# Side-chain replacements in a minibinder against putidaredoxin

The target was bacterial putidaredoxin.

Target sequence: MSKVVYVSHDGTRRELDVADGVSLMQAAVSNGIYDIVGDCGGSASCATCHVYVNEAFTDKVPAANEREIGMLECVTAELKPNSRLCCQIIMTPELDGIVVDVPDRQW

Starting binder: GPYEREIIEIMKNMKRYINRYVDRVLGEEDSRETREIKRLIKRSMWYKMVDRLRKLGYKLPVQ

Backbone model:
Amino acid sequence: MSKVVYVSHDGTRRELDVADGVSLMQAAVSNGIYDIVGDCGGSASCATCHVYVNEAFTDKVPAANEREIGMLECVTAELKPNSRLCCQIIMTPELDGIVVDVPDRQW
Amino acid sequence: GPYEREIIEIMKNMKRYINRYVDRVLGEEDSRETREIKRLIKRSMWYKMVDRLRKLGYKLPVQ
């Protein structure tokens, strides 16, 4: 189990313990963090699990593949260099303590 | 990249259009129920448009 912190747009922090191999989108949805929608179920097909990865972890998260890069162009909130689709971020011990900021809208 | 830039631009514009259309039609009420209904309609419109692009033979960053 590793820790992830979701920071909502209003500054509310939610900390979850997440098993290795579980995506940050799945963990959020399963634990009632509804700021993350995940309409595609983790296939990176709808761009509704957009987060900003804290700079301390950007080098630890595996790089986005071409599908994710294409779908990130379709996010509703501002696209930033640390934007990711959190269905593509799979928990590992190296990501323990990862912080993600959740934008104010997914649609 | 493996996806045509023009197609990605079309998809971006589709999402913006869907957002504006649904928000205009269903109004600005901000309740959990209203947000959920809007989300379901936006999702439906999105996948219908994606399906039509796929049937035309374009390579898309979607399943």

All structures and outcomes here were predicted by computer, and none was tested experimentally.

## Step 1: K12D/K15L/R32K

K12D/K15L/R32K performed on a par with the starting design in silico, so the original remained the template. The binder settled into a different pose. On its first helix, position 12 traded a salt bridge with target Glu73 for one with Arg67, while Leu15 lay against target Arg67, Gly70 and Met71 without the lysine's hydrogen bonds. On helix 2, position 32 lost target Tyr34.

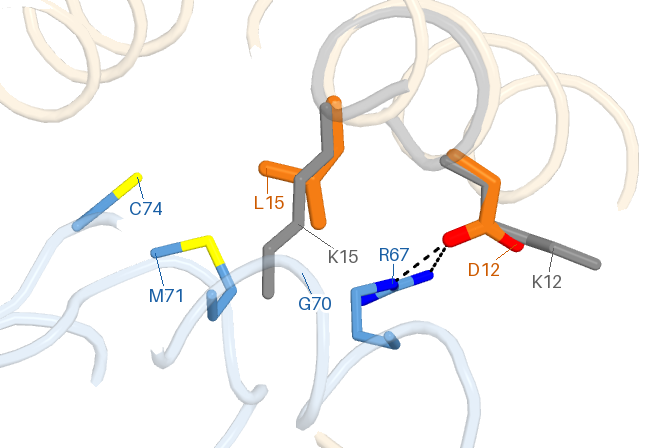
K15L/K12D near target Arg67, Gly70, Met71 and Cys74, with the old binder laid onto the new pose, old side chains gray, new ones orange and target residues blue. Only one of the repeated predictions is pictured each time, with dashes for its possible hydrogen bonds; only those that persist from model to model count as bonds in the text.

## Step 2: W46Y

W46Y, on helix 2, underperformed in silico and was dropped. The tryptophan had rested on target Trp107 and hydrogen-bonded to the Ser45 backbone. The variant could not be placed reliably, suggesting that this template depended on the larger ring.

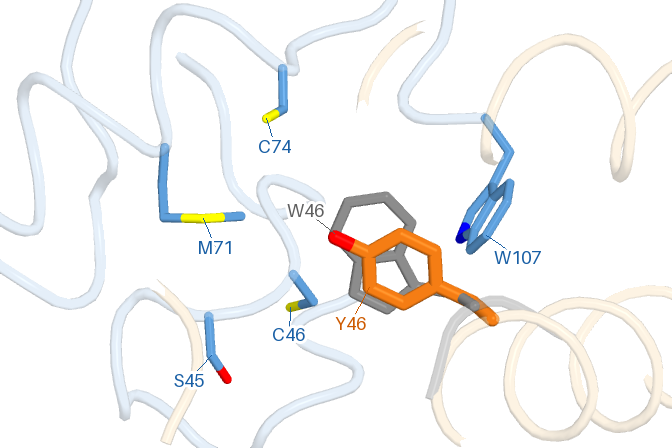
W46Y beside target Ser45, Cys46 and Trp107.

## Step 3: K15N/R39E

K15N/R39E also underperformed the template, leaving the pose uncertain. Binder Lys15 had hydrogen-bonded to the backbone of target Cys46, Ala47, Cys74 and Gln106, and Arg39 on helix 2 had paired with target Asp39. Asparagine's shorter reach or repulsion from glutamate could have been responsible.

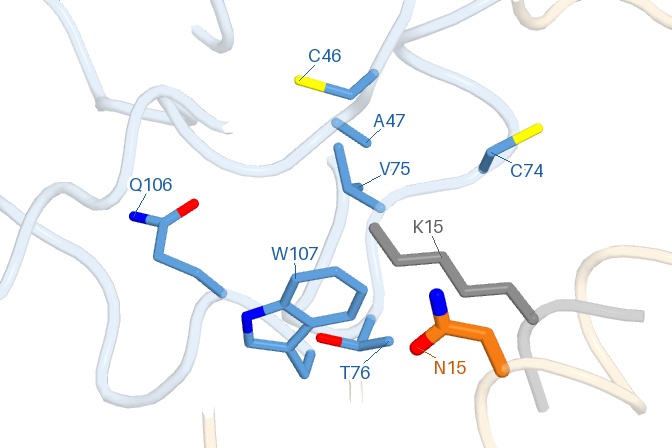
K15N among target Cys46, Ala47, Cys74 and Gln106.

## Step 4: I7V/K15I/W46Y

I7V/K15I/W46Y outperformed the template in silico and took its place. Binder Ile15 exchanged the lysine's hydrogen bonds for hydrophobic packing against target Cys46, Cys74 and Trp107. Binder Tyr46 kept the bond to target Ser45 and met Asp39, Cys46 and Trp107. The new valine on helix 1 made no lasting contact, while binder Asp30 gained a salt bridge to target Arg105. Since W46Y alone had hurt, its effect apparently depended on the accompanying replacements.

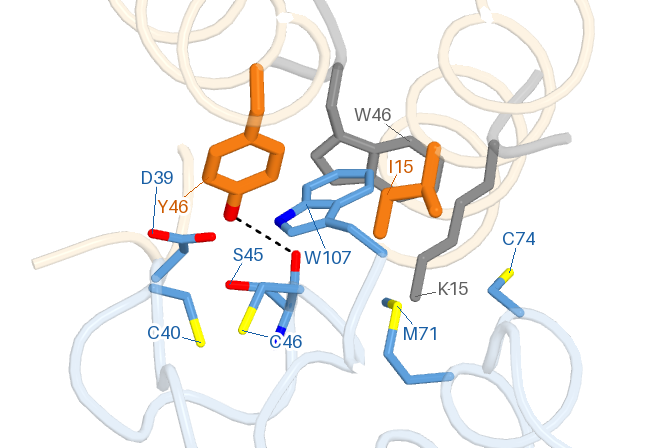
K15I/W46Y with target Asp39, Ser45, Cys46, Cys74 and Trp107.

## Step 5: I8F

With I8F on helix 1, the design outperformed the template and was carried forward. Isoleucine had touched only target Arg67, whereas phenylalanine also reached Met71, plausibly a good partner for an aromatic ring. Further along the helix, binder Ile15, Arg16 and Asn19 picked up target Met71, Cys74 and Thr76, respectively.

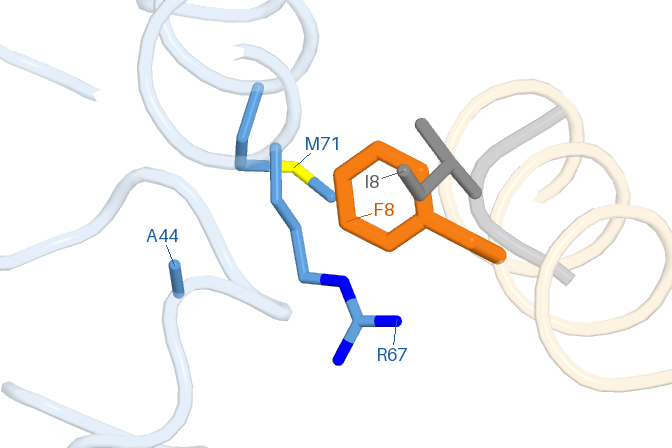
I8F beside target Ala44, Arg67 and Met71.

## Step 6: D30E

The loop replacement D30E roughly matched the template in silico and was not kept. Either acid formed a salt bridge with target Arg105, so the extra methylene seemed to offer little.

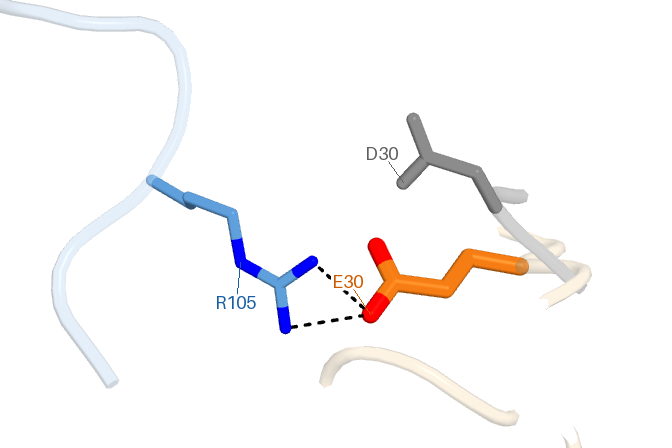
D30E next to target Arg105.

## Step 7: Y47H/R52E

Y47H/R52E, both on helix 2, outperformed the template and succeeded it. Histidine retained tyrosine's packing and side-chain hydrogen bond with target Asp39 but lost the bond to its backbone. Neither residue at binder position 52 engaged the target steadily. The contacts did not explain the gain.

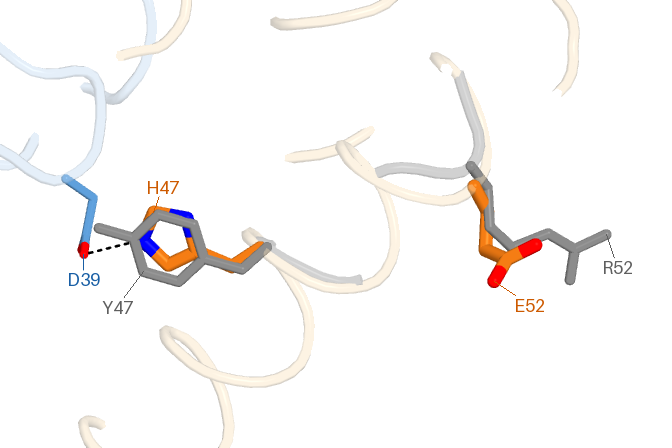
Y47H/R52E with target Asp39.

## Step 8: F8S/K12R/K42L

F8S/K12R/K42L underperformed by a wide margin in silico, and no dependable pose emerged. Binder Phe8 and Lys12 had covered the target helix from Arg67 to Cys74, while Lys42 on helix 2 had hydrogen-bonded to the backbone of target Trp107. Serine lacks the ring and leucine the donor group, but the blame could not be apportioned.

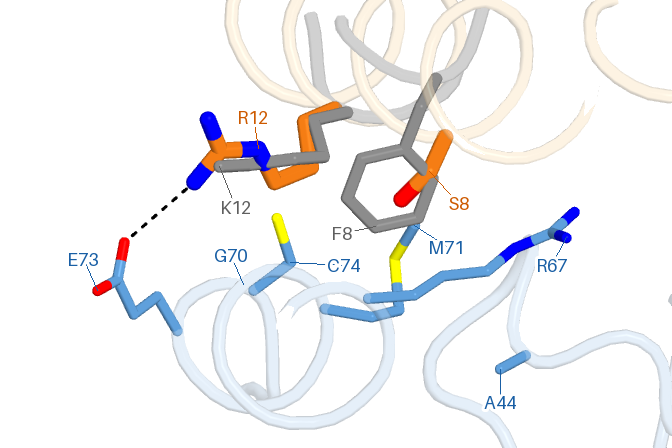
F8S/K12R near target Arg67, Gly70, Met71 and Glu73.

## Step 9: I15R/R35K

The template outperformed I15R/R35K and stayed. Binder Arg15 hydrogen-bonded to target Thr76 and the backbone of Cys46, Cys74 and Gln106, and Lys35 on helix 2 paired with target Asp104. However, isoleucine's packing on target Cys46 and Met71 disappeared, as did the bond from binder Tyr46 to target Ser45. The new polar contacts may not have repaid the cost of burying a charge.

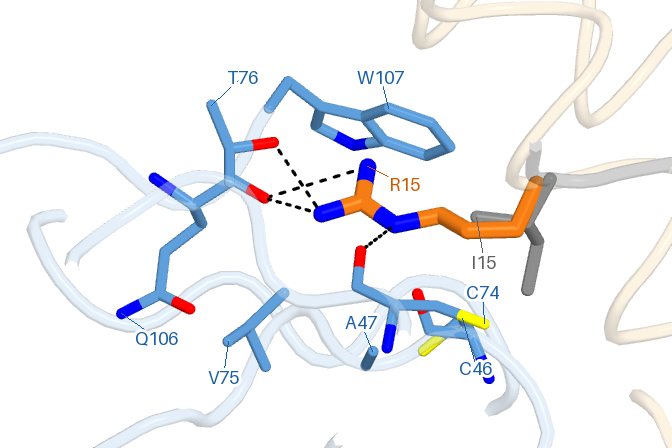
I15R among target Cys46, Cys74, Thr76, Gln106 and Trp107.

## Step 10: R16F

R16F underperformed in silico and was set aside. Arginine had formed a salt bridge with target Glu73, whereas the ring only grazed Glu73 and Cys74. Binder Lys12 lost its own bridge to that glutamate too, so weaker charge pairing was a likely cause.

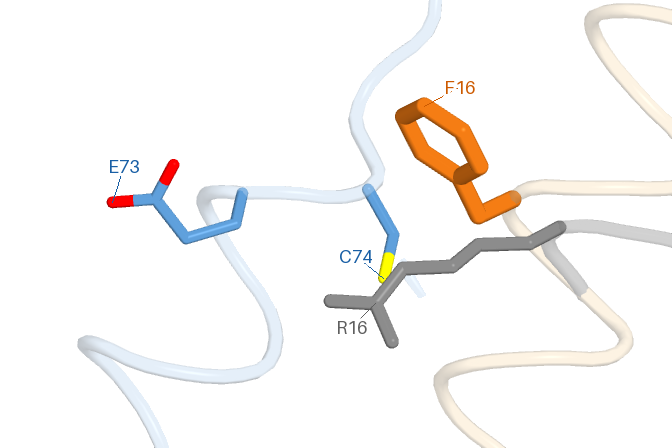
R16F beside target Glu73 and Cys74.

## Step 11: N19I

On helix 1, N19I badly underperformed the template. Asparagine had lain against target Trp107, and the variant had no trustworthy placement. Perhaps a branched, nonpolar side chain fitted poorly there, though that single contact hardly explained so large a loss.

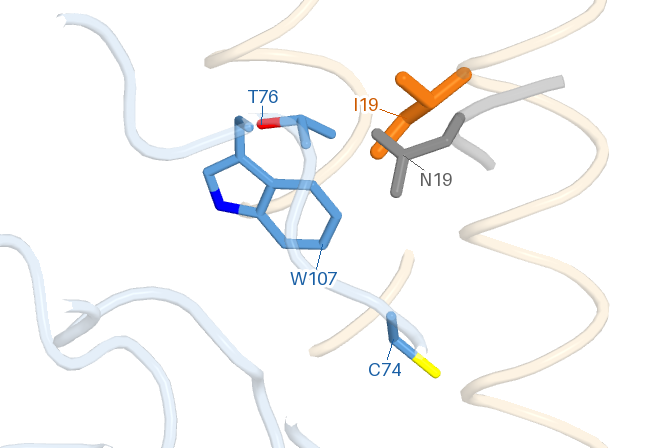
N19I laid onto the earlier pose, with target Cys74, Thr76 and Trp107.

## Step 12: M11L

M11L, also on helix 1, outperformed the template in silico and was adopted. Methionine had only brushed target Ser45 and Met71, and leucine touched Ser45 and Arg67 just as lightly. The benefit may have been indirect, since the backbone of binder Pro61 regained a hydrogen bond to target Ser45 lost in step 7.

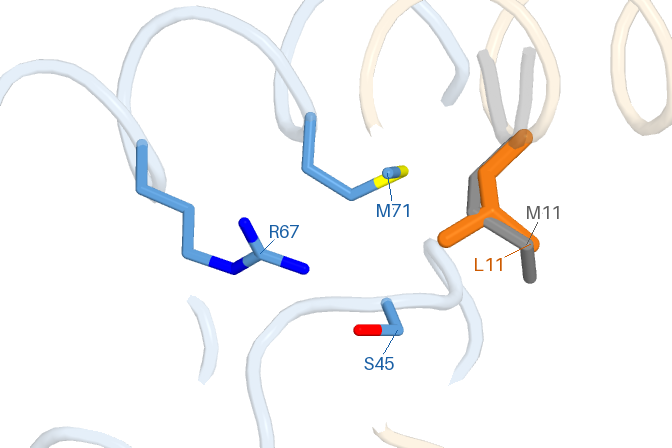
M11L near target Ser45, Arg67 and Met71.

## Step 13: K12Y

K12Y greatly underperformed the new template, and its position on the target was unresolved. Lysine had laid its aliphatic stem along target Gly70, Met71 and Cys74 while offering its charge to Glu73. A bulky, neutral tyrosine presumably could not do both jobs.

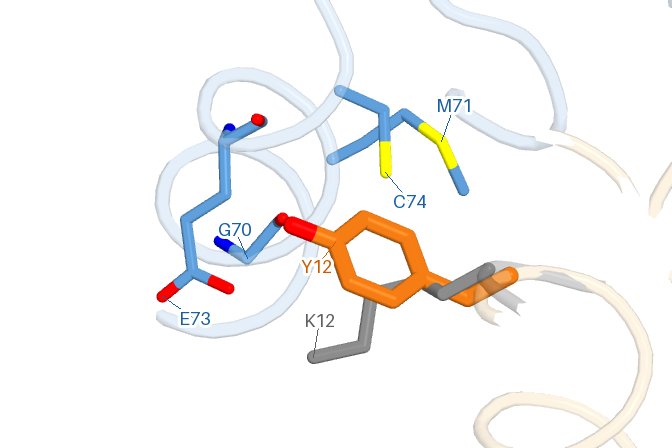
K12Y laid onto the earlier pose, with target Gly70, Met71, Glu73 and Cys74.

## Step 14: L11N/I15W/H47Y

Together, L11N/I15W/H47Y underperformed severely in silico. Binder Asn11 and Trp15 both hydrogen-bonded to the backbone of target Ser45, and the tyrosine still held target Asp39. Yet binder Ile18 and Asn19 came off target Trp107, and binder Lys12 left target Cys74. The large indole may have displaced its neighbours, although it was not tested alone.

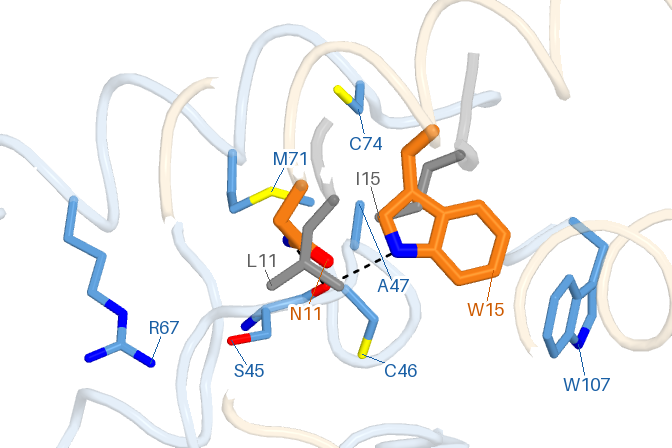
L11N/I15W among target Ser45, Cys46, Met71, Cys74 and Trp107.

## Step 15: R39H/R43K

The helix 2 pair R39H/R43K underperformed and was discarded. Histidine preserved the contacts with target Val37 and Trp107. Lysine kept the salt bridge to target Asp39 but gave up arginine's packing on Val37 and Trp107. Binder Ile15 also lost target Cys46 and Trp107, suggesting a loosening that spread across both helices.

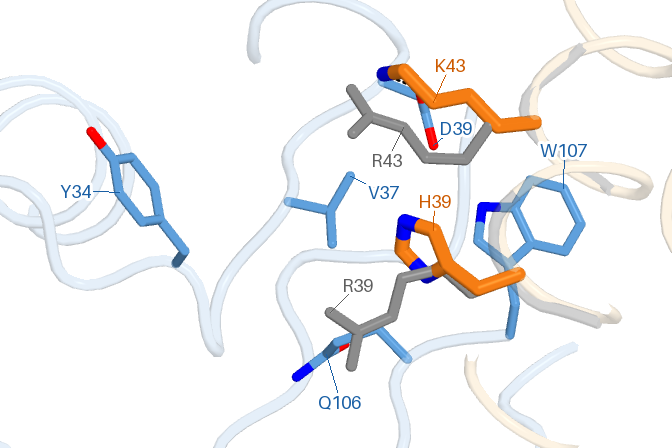
R39H/R43K with target Val37, Asp39 and Trp107.

## Step 16: F8Y/K12D/R43K

With F8Y/K12D/R43K, the design heavily underperformed the template and yielded no convincing pose. The replacements added a hydroxyl to the ring facing target Met71, put an acid where lysine had paired with target Glu73, and again removed binder Arg43. Charge repulsion was a plausible culprit, though K12D had been tolerated in the different setting of step 1.

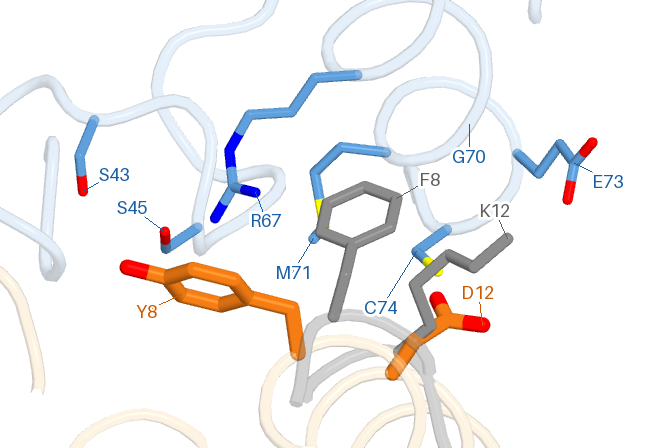
F8Y/K12D laid onto the earlier pose, with target Arg67, Met71 and Glu73.

## Step 17: R43L

R43L underperformed in silico, leaving the template unchanged. Leucine still touched target Asp39 and Trp107 but lost Val37 and the salt bridge. Taken with the lysine variants, this suggested that the site favored arginine's combination of charge and reach.

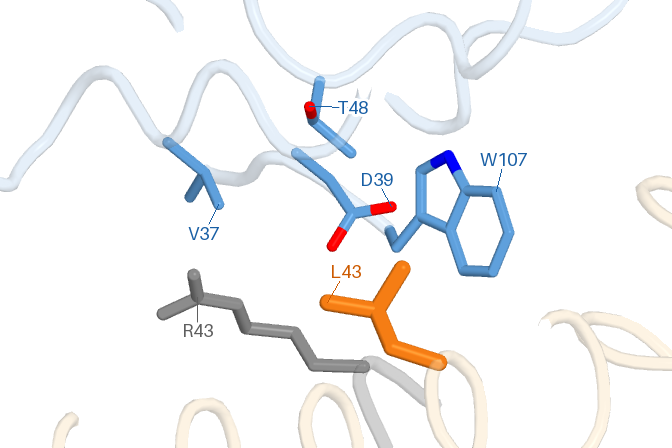
R43L beside target Val37, Asp39 and Trp107.

## Step 18: I18Y

I18Y, on helix 1, underperformed the template by a long way. Isoleucine had leaned on target Trp107, but tyrosine found no stable partner. Binder Ile15 also lost target Cys46 and Trp107, as though the larger ring had disturbed the hydrophobic cluster.

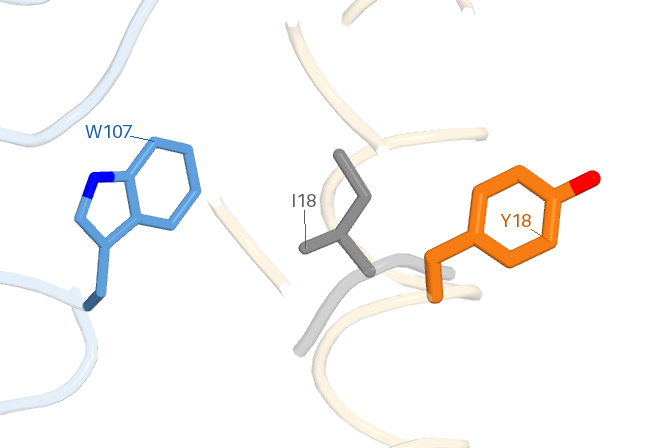
I18Y next to target Trp107.

## The final design

The best design was the template from step 12, carrying I7V/I8F/M11L/K15I/W46Y/Y47H/R52E. It far outperformed the start in silico, and its interface was predicted with confidence.

Final binder: GPYEREVFEILKNMIRYINRYVDRVLGEEDSRETREIKRLIKRSMYHKMVDELRKLGYKLPVQ

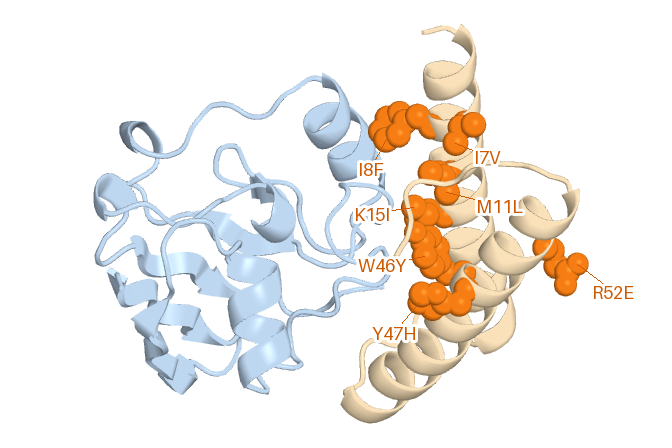
The final complex, with the target pale blue, the binder pale orange and side chains that differ from the start as orange spheres.

## What putidaredoxin wanted from a binder

The predictions favored surrounding target Trp107 from both helices, using binder Ile15, Ile18, Asn19, Arg39, Lys42, Arg43 and Tyr46. Medium-sized hydrophobic side chains suited positions 15 and 18, and a small amide suited 19. Tyrosine served at 46 only alongside other replacements.

Against the target helix bearing Met71 and Glu73, they favored phenylalanine at binder position 8 and positive charges at 12 and 16, with leucine nearby at 11. Target Asp39 was best served by binder Arg43, with His47 supplying a hydrogen bond, while target Arg105 accepted either acid at binder position 30.

The predictions disfavored aromatic rings at binder positions 12, 16 and 18, isoleucine at 19 and leucine at 43. Arginine or tryptophan at 15 also looked unpromising despite their added hydrogen bonds, although both were tried only in combinations.